The starting design is a 124-residue nanobody set against a largely helical patch of the bacterial enzyme 2-C-methyl-D-erythritol 2,4-cyclodiphosphate synthase.

Target sequence: MVRTGIGWDVHPLVEGAELHLGCLHFPDAEKGLKGHSDADVVCHAICDALLGAAALGDIGDYFPDTDPEFEGCPGSKLLERVRDMVAEKGYRIVNVDCTVMSDAVRLGPKKKDMARTVASHLGLRPDEVCVKATTWEGHGAVGRGEVIACEAIATVRR

Starting nanobody: QVQLVESGGGLVQAGDSLRLACAASGITSLLYTLGWFRQAPGKEREYIARIGVLTDKTYYADSVKGRYTISRDNAKNTAYLQMNSLKPEDTANYYCAARVKPRTGDRPSDYDYWGQGTQVTVSS

Here is the predicted structure of the unmutated complex.
Amino acid sequence: MVRTGIGWDVHPLVEGAELHLGCLHFPDAEKGLKGHSDADVVCHAICDALLGAAALGDIGDYFPDTDPEFEGCPGSKLLERVRDMVAEKGYRIVNVDCTVMSDAVRLGPKKKDMARTVASHLGLRPDEVCVKATTWEGHGAVGRGEVIACEAIATVRR
Amino acid sequence: QVQLVESGGGLVQAGDSLRLACAASGITSLLYTLGWFRQAPGKEREYIARIGVLTDKTYYADSVKGRYTISRDNAKNTAYLQMNSLKPEDTANYYCAARVKPRTGDRPSDYDYWGQGTQVTVSS
């Protein structure tokens, strides 16, 4: 039996914040993401996709943004917890695919590293995670550099 | 289904230190919080300290602040309570507790699993 889930997330891109994407830190970035945990929008979207595929709910059910315990929590720890929750439900992760949407941050050179790092935390081979990047062609909040968004899909099986 | 086993209790003199351990087993991937409570004879269980499993953030009751330290070894699924400058009023049965839900309260009813307790006796 094969099941699919989707997830997406968006976070404001602001001065003075750190930038984490796909479990990678971007220390030279002029702006970073504001949000719950370390605000890693890639990890959050993937968590939602995995939870959806297993019919476990969404990331807010397990990591509420109102709980100060998760402030600063690395996205990698959220991925690993969700991996274990999916396994406890009796599913195995088949693959993850995602698209990171940003006009403000150059992601091309980092896509393979993000995929490998995410795969490591999910217990997957590198070719079982794909990270894609696109702009919004200067349009909308993404195009104006106000936010970074990510959409993810995950496949699980029993 | 989480099992908690406390160890490290005993008889000590006032001013001594003691280190308690709480080993967690079972489905430990669902743990949110490990905490310590104590219960003196004739009293209700008293919250002592807790540590967040994902973040290792620590919180302490005012009664033990500055004297007790909670810590965790993730590899062993074990929480520790270091108790310094012990006083006779610290004499109690010490319980490890765990919660598997994102809760913020520190009452016994906010915890889902309990150990059997380990006795700490501090002589004057």
């Amino acid at each position: 039996m094969v099941r699919t889930g989707i997830g997406w997330d968006v976070h404001p891109l602001v001065e003075g914040a750190e930038l984490h994407l796909g479990c990678l830190h971007f220390p030279d970035a002029e702006k970073g993401l504001k949000g719950h945990s370390d605000a890693d929008v890639v990890c959050h979207a993937i968590c939602d996709a995995l939870l959806g595929a297993a019919a476990l709910g969404d990331i807010g059910d397990y990591f509420p943004d109102t709980d100060p315990e998760f402030e600063g929590c690395p996205g990698s720890k959220l991925l690993e917890r969700v991996r274990d929750m999916v396994a406890e439900k009796g599913y195995r992760i088949v693959n993850v695919d995602c698209t990171v949407m940003s006009d403000a941050v150059r992601l091309g050179p980092k896509k393979k590293d993000m995929a490998r790092t995410v795969a490591s935390h999910l217990g997957l081979r590198p070719d079982e995670v794909c990270v894609k990047a696109t702009t919004w062609e200067g349009h909308g909040a993404v195009g104006r550099g106000e936010v970074i968004a990510c959409e993810a899909i995950a496949t699980v099986r029993r | 289904q989480v099992q908690l086993v406390e160890s490290g209790g005993g008889l000590v003199q006032a001013g001594d230190s003691l280190r308690l351990a709480c080993a967690a087993s079972g489905i430990t991937s669902l743990l949110y919080t490990l905490g310590w409570f104590r219960q003196a004879p004739g009293k209700e269980r008293e919250y002592i300290a807790r540590i967040g499993v994902l973040t290792d953030k620590t919180y302490y009751a005012d009664s033990v602040k500055g004297r007790y330290t909670i810590s965790r070894d993730n590899a062993k699924n074990t929480a520790y309570l270091q108790m310094n400058s012990l006083k006779p009023e610290d004499t109690a049965n010490y319980y490890c507790a765990a919660r598997v839900k994102p809760r913020t309260g520190d009452r016994p009813s906010d915890y889902d699993y309990w150990g059997q307790g380990t006795q700490v006796t501090v002589s004057s």

All structures and binding outcomes here are predicted, not measured. Residues are numbered sequentially along each chain, without an antibody numbering scheme.

In the binder's CDR1, I27 lies against target E88, the backbones of S29 and L31 hydrogen-bond to target R81, and Y32 meets target Y62 and F70. In CDR2, G52, T55 and K57 gather around target E69, while L54 sits among target F63, F70, C73 and R81. From CDR3, P102 rests on target P64. Each mutant is made from, and compared with, the best design so far, called the parent.

Problem: What follows from changing I to F at position 27 and Y to F at position 32, both in CDR1?

Solution: Predicted binding is weaker, and the parent stays. The mutant has no reliable placement on the target. F32 lacks the hydroxyl with which tyrosine can bond to the backbone of target Y62, and F27 adds bulk beside target E88. Either could be responsible.

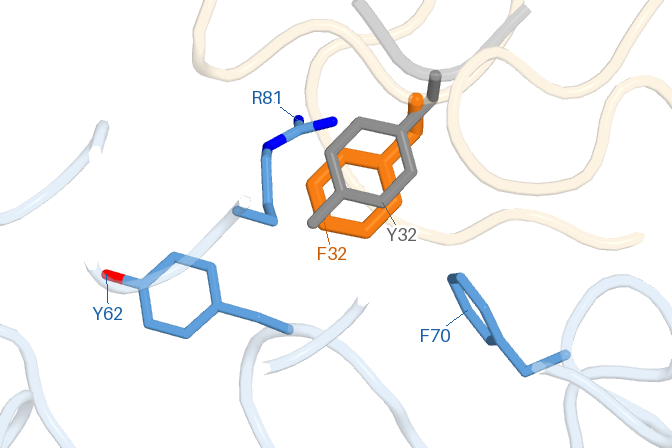
Y to F at position 32, with the old side chain gray, the new one orange, and target Y62, F70 and R81 blue. Each close-up shows one of several predicted models, with close polar atoms joined by dashes; a bond that most other predictions lack is treated as absent in the text.

Problem: How does the binder fare with L to W at position 31 in CDR1, plus G to F at 52 and L to F at 54 in CDR2?

Solution: It is a far poorer predicted binder and is set aside. In the parent, these positions meet target R81, E69 and the hydrophobic patch around F70. All three side chains grow, but the mutant's pose is too uncertain to show what causes the loss.

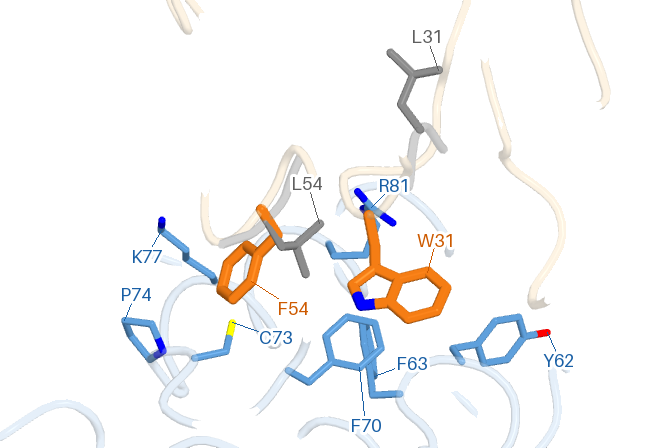
L to F at position 54 and L to W at 31, overlaid on the parent's pose near target F63, F70 and R81.

Problem: Does T to S at position 104, in CDR3, make a difference?

Solution: Predicted binding is about the same, so the parent is retained. T104 only grazes target D67, and serine makes no lasting contact, which suggests the missing methyl group matters little. Elsewhere, binder L54 gains packing against target K77, while G52 loses its backbone bond to target E69.

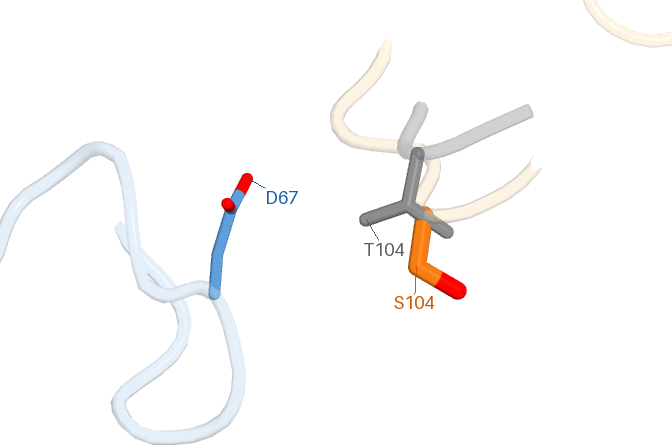
T to S at position 104, with target D67.

Problem: Within CDR2, what comes of G to F at position 52, L to F at 54 and Y to F at 59?

Solution: This mutant is a far better predicted binder and becomes the parent. F52 trades glycine's backbone bond to target E69 for packing against E69 and F70. F54 keeps leucine's packing partners and reaches target L78, though the backbone bond to K77 goes. F59 settles against target E69, which tyrosine only brushed. Binder T55 and K57 lose some hydrogen bonding, so the added aromatic packing seems to outweigh it, although the edits' separate shares are unknown.

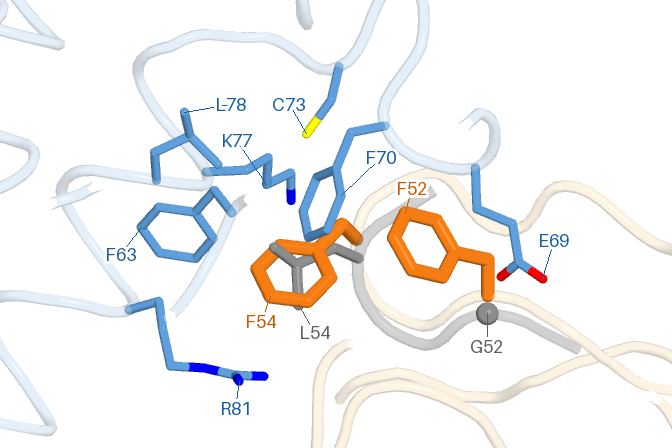
L to F at position 54 and G to F at 52, with target F63, E69, F70 and L78.

Problem: What happens when CDR1 takes S to K at position 29 and L to F at 30?

Solution: Predicted binding is much weaker, and neither edit is kept. K29 meets target R81 and D84 just as serine did. F30 lies against target M85 and E88, whereas leucine only skimmed R81. These contacts do not explain the drop.

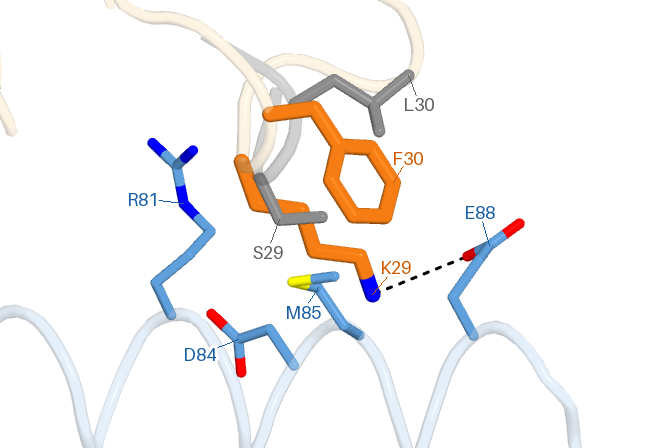
S to K at position 29 and L to F at 30, with target R81, D84, M85 and E88.

Problem: What is the effect of Y to S at position 32 in CDR1, together with F to L at 52 in CDR2?

Solution: The result is a far poorer predicted binder, and the parent stands. Both original rings lean on target F70, and Y32 also bonds to the backbone of target Y62. Smaller side chains may leave that surface uncovered, but no dependable pose emerges to confirm it.

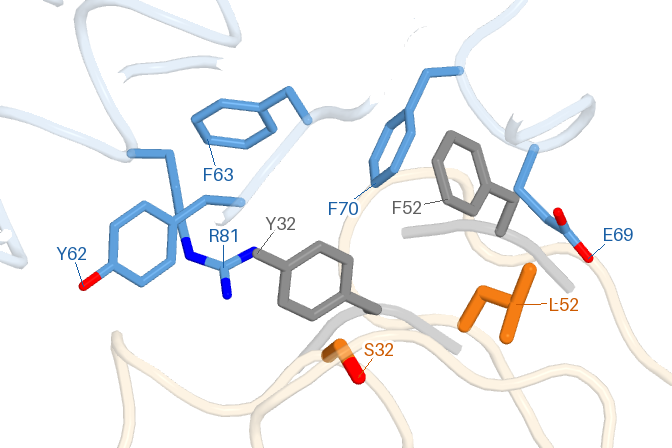
Y to S at position 32 and F to L at 52, with target Y62, E69 and F70.

Problem: F to L at position 54 restores the starting residue. How does this mutant compare?

Solution: It is a poorer predicted binder, so F54 remains. The ring touches target F63, F70, C73, L78 and R81, while leucine here keeps only C73. A new hydrogen bond from binder T33 to target E69 does not make up the difference. This lone edit shows that phenylalanine itself contributes, probably by covering the hydrophobic patch more fully.

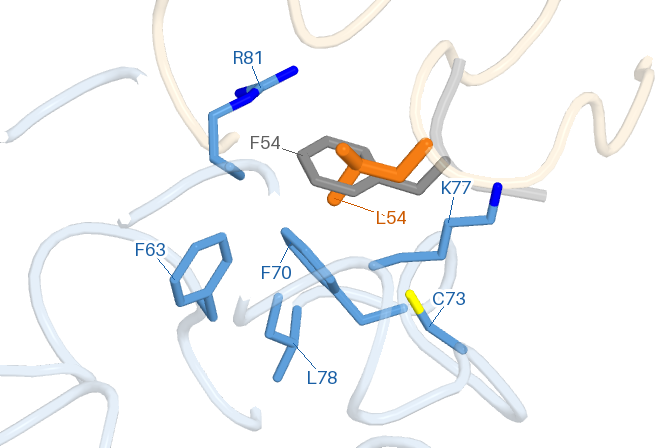
F to L at position 54, with target F63, F70, C73, L78 and R81.

Problem: What about F to V at position 52 and F to Y at 54, both in CDR2?

Solution: Predicted binding is far weaker, and the pair is dropped. The mutant cannot be placed with confidence. Valine may be too short to cover target E69 and F70, and tyrosine would bring a polar hydroxyl toward target F63 and L78, but the two effects cannot be separated here.

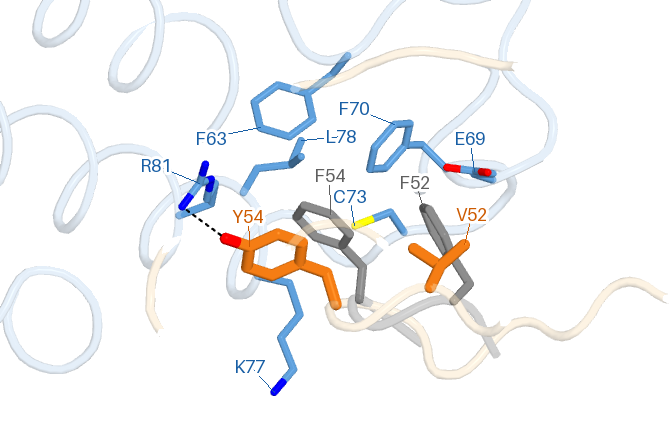
F to Y at position 54 and F to V at 52, with target F63, E69, F70 and L78.

Problem: How do I to N at position 27 and L to W at 31, in CDR1, affect the design?

Solution: Predicted binding is stronger, and both edits pass into the new parent. N27 hydrogen-bonds to target E88, where isoleucine merely rested, and an amide is plausibly a better partner for a carboxylate. W31 preserves the backbone bond to target R81. Binder L30 now also bonds to R81 through its backbone and lies against target M85 and E88. Neither edit can take sole credit. W31, F52 and F54 fared badly together earlier, so their effect appears to depend on the surrounding residues.

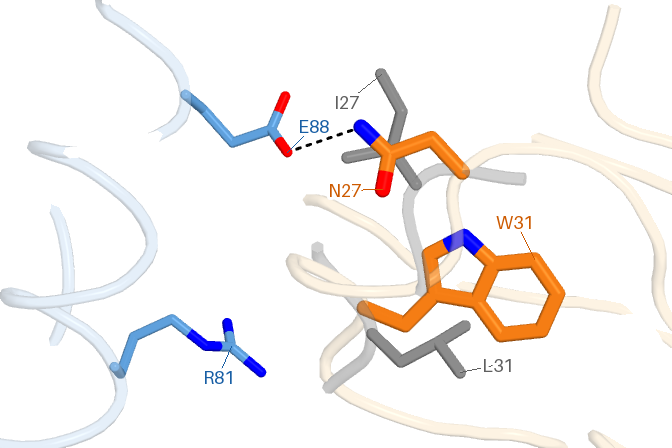
I to N at position 27 and L to W at 31, with target R81 and E88.

Problem: What results from F to I at position 54 in CDR2, combined with R to T at 103 in CDR3?

Solution: The mutant is a poorer predicted binder and is not carried forward. I54 holds target F70, K77 and R81 but gives up F63, C73 and L78. T103 only skims target D67 and E69, where arginine had no stable contact. Lost packing at 54 is the likelier cause, given the leucine result, though it is not isolated.

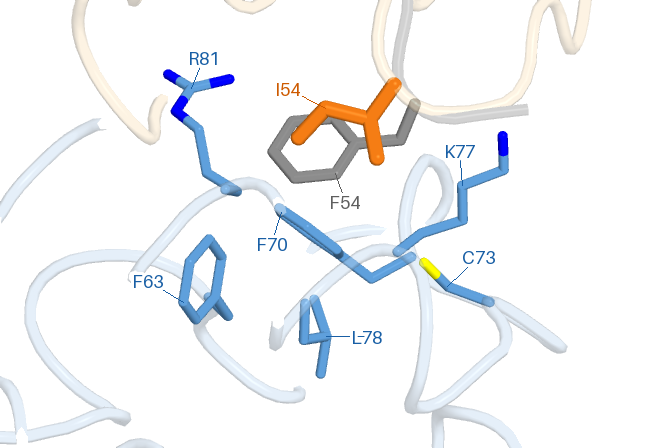
F to I at position 54, with target F63, F70, C73, K77, L78 and R81.

Problem: What does R to Y at position 103 do by itself?

Solution: It gives a better predicted binder, which takes over as parent. Arginine had no consistent partner, whereas Y103 lies against target P68 and E69 and makes a backbone hydrogen bond to D67. Although this stretch of the target is acidic, a ring that packs there seems more useful than a flexible, unpaired positive charge.

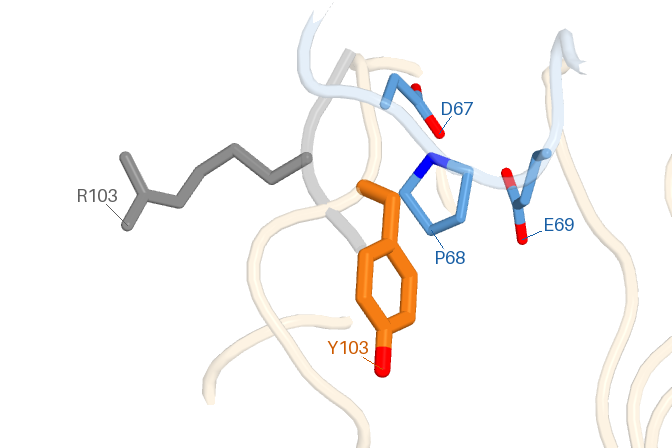
R to Y at position 103, with target D67, P68 and E69.

Problem: How does S to K at position 29, in CDR1, perform as a single edit?

Solution: Predicted binding is essentially unchanged, and serine stays. S29 now only brushes target R81, D84 and E88, and lysine is similarly marginal, forming no salt bridge. This hints that the earlier loss with K29 and F30 came from F30 or the pairing, though the parent has since changed.

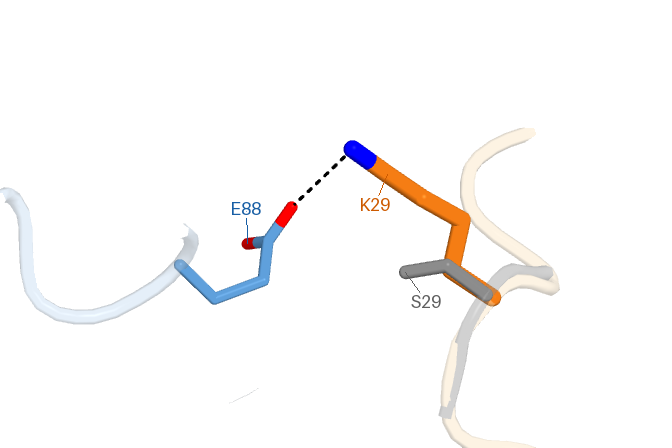
S to K at position 29, with target E88.

Problem: What follows from L to F at position 30 in CDR1 and F to Y at 52 in CDR2?

Solution: Predicted binding is much weaker, leaving the parent in place. F30 keeps most of leucine's contacts, shifting its packing from target D84 to R81, and Y52 still covers target E69 and F70. However, binder W31 loses its backbone bond to target R81, and F54 loses target C73 and K77. The extra bulk may unsettle these neighbours, with either edit a possible cause.

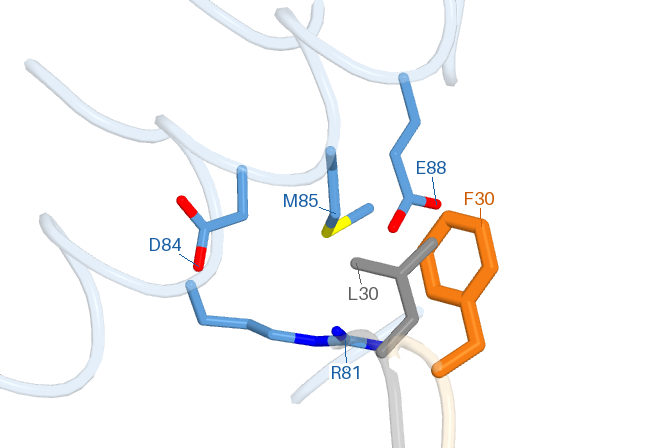
L to F at position 30, with target R81, D84, M85 and E88.

Problem: How does the design respond to F to E at position 52, in CDR2?

Solution: It becomes a far poorer predicted binder, so F52 is kept. No trustworthy pose is found. The edit removes the ring lying on target E69 and F70 and would put a negative charge beside E69, so lost packing and repulsion are both plausible.

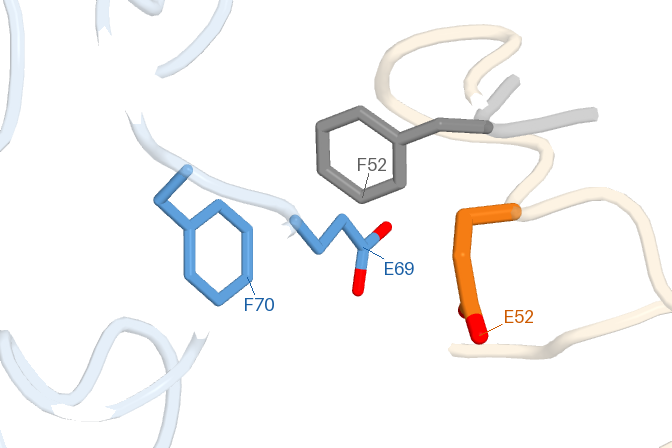
F to E at position 52, with target E69 and F70.

Problem: What comes of N to Y at position 27 in CDR1, with R to K at 50 in CDR2?

Solution: Predicted binding is far weaker, and both edits are discarded. Y27 rests on target E88 without asparagine's hydrogen bond. The parent's R50 forms a salt bridge with target E69, but K50 finds no steady partner, perhaps because lysine is shorter and lacks arginine's broad hydrogen-bonding head. Binder F52 and F54 also shed some packing. The new contacts elsewhere do not compensate, and the loss cannot be assigned to one edit.

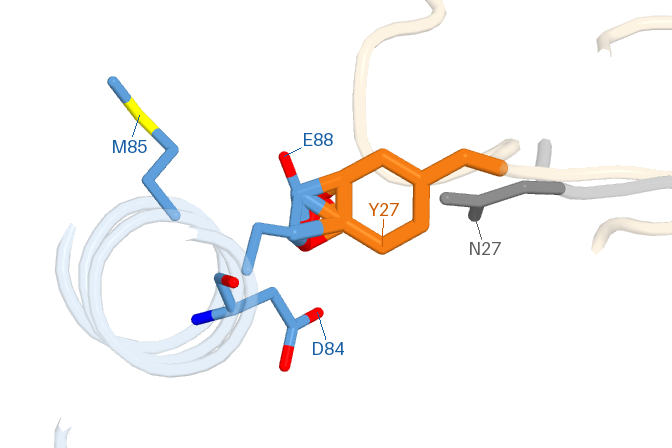
N to Y at position 27, with target D84, M85 and E88.

Problem: What is the effect of F to Y at position 54 alone?

Solution: This is a poorer predicted binder, and the parent holds. Y54 still meets target F63, F70, L78 and R81 but loses C73 and K77, while binder P102 parts from target Y62. The added hydroxyl probably fits badly in this mostly nonpolar site.

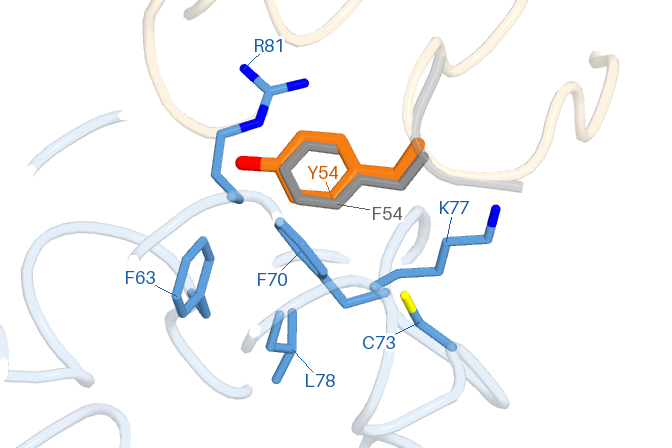
F to Y at position 54, with target F63, F70, C73, K77, L78 and R81.

The best design overall carries I to N at position 27, L to W at 31, G to F at 52, L to F at 54, Y to F at 59 and R to Y at 103. It is a far better predicted binder than the start, with a confidently modelled interface.

Final nanobody: QVQLVESGGGLVQAGDSLRLACAASGNTSLWYTLGWFRQAPGKEREYIARIFVFTDKTFYADSVKGRYTISRDNAKNTAYLQMNSLKPEDTANYYCAARVKPYTGDRPSDYDYWGQGTQVTVSS

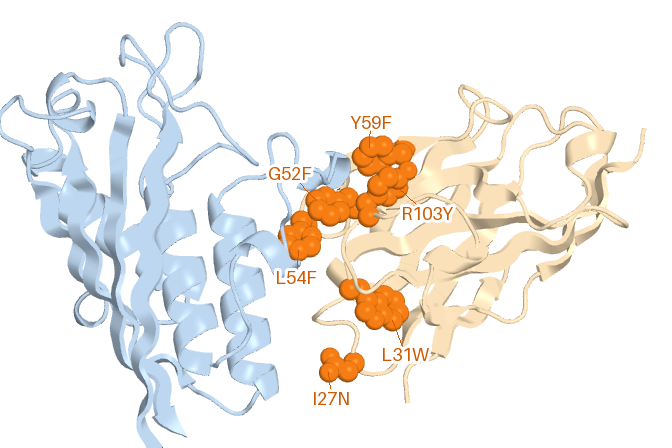
The whole final complex, with the target pale blue, the binder pale orange, and side chains that differ from the start as orange spheres.

The predictions favor aromatic packing around target F70, supported by well-placed polar contacts. The clearest preferences come from single edits. Binder position 54 does best with phenylalanine against target F63, F70, C73 and L78, ahead of leucine or tyrosine. Position 52 strongly prefers phenylalanine to glutamate, and position 103 prefers tyrosine to arginine beside target D67, P68 and E69.

With less certainty, since they changed only in combinations, the predictions also favor an amide at binder position 27 for target E88, leucine at 30 against M85, tyrosine at 32 for the Y62 backbone, and arginine at 50 for E69. That target glutamate is a hub, with salt bridges from binder R50 and R99, a hydrogen bond from T33, and packing from F52, F59 and Y103. Binder positions 29 and 104 appear tolerant of the edits tried.

The changes to avoid are a negative charge at 52 and an aliphatic or hydroxyl-bearing replacement for F54. Removing the hydroxyl-bearing ring at 32, putting phenylalanine at 30, or otherwise replacing F52 also calls for caution, as each accompanies weaker predicted binding wherever it is tried.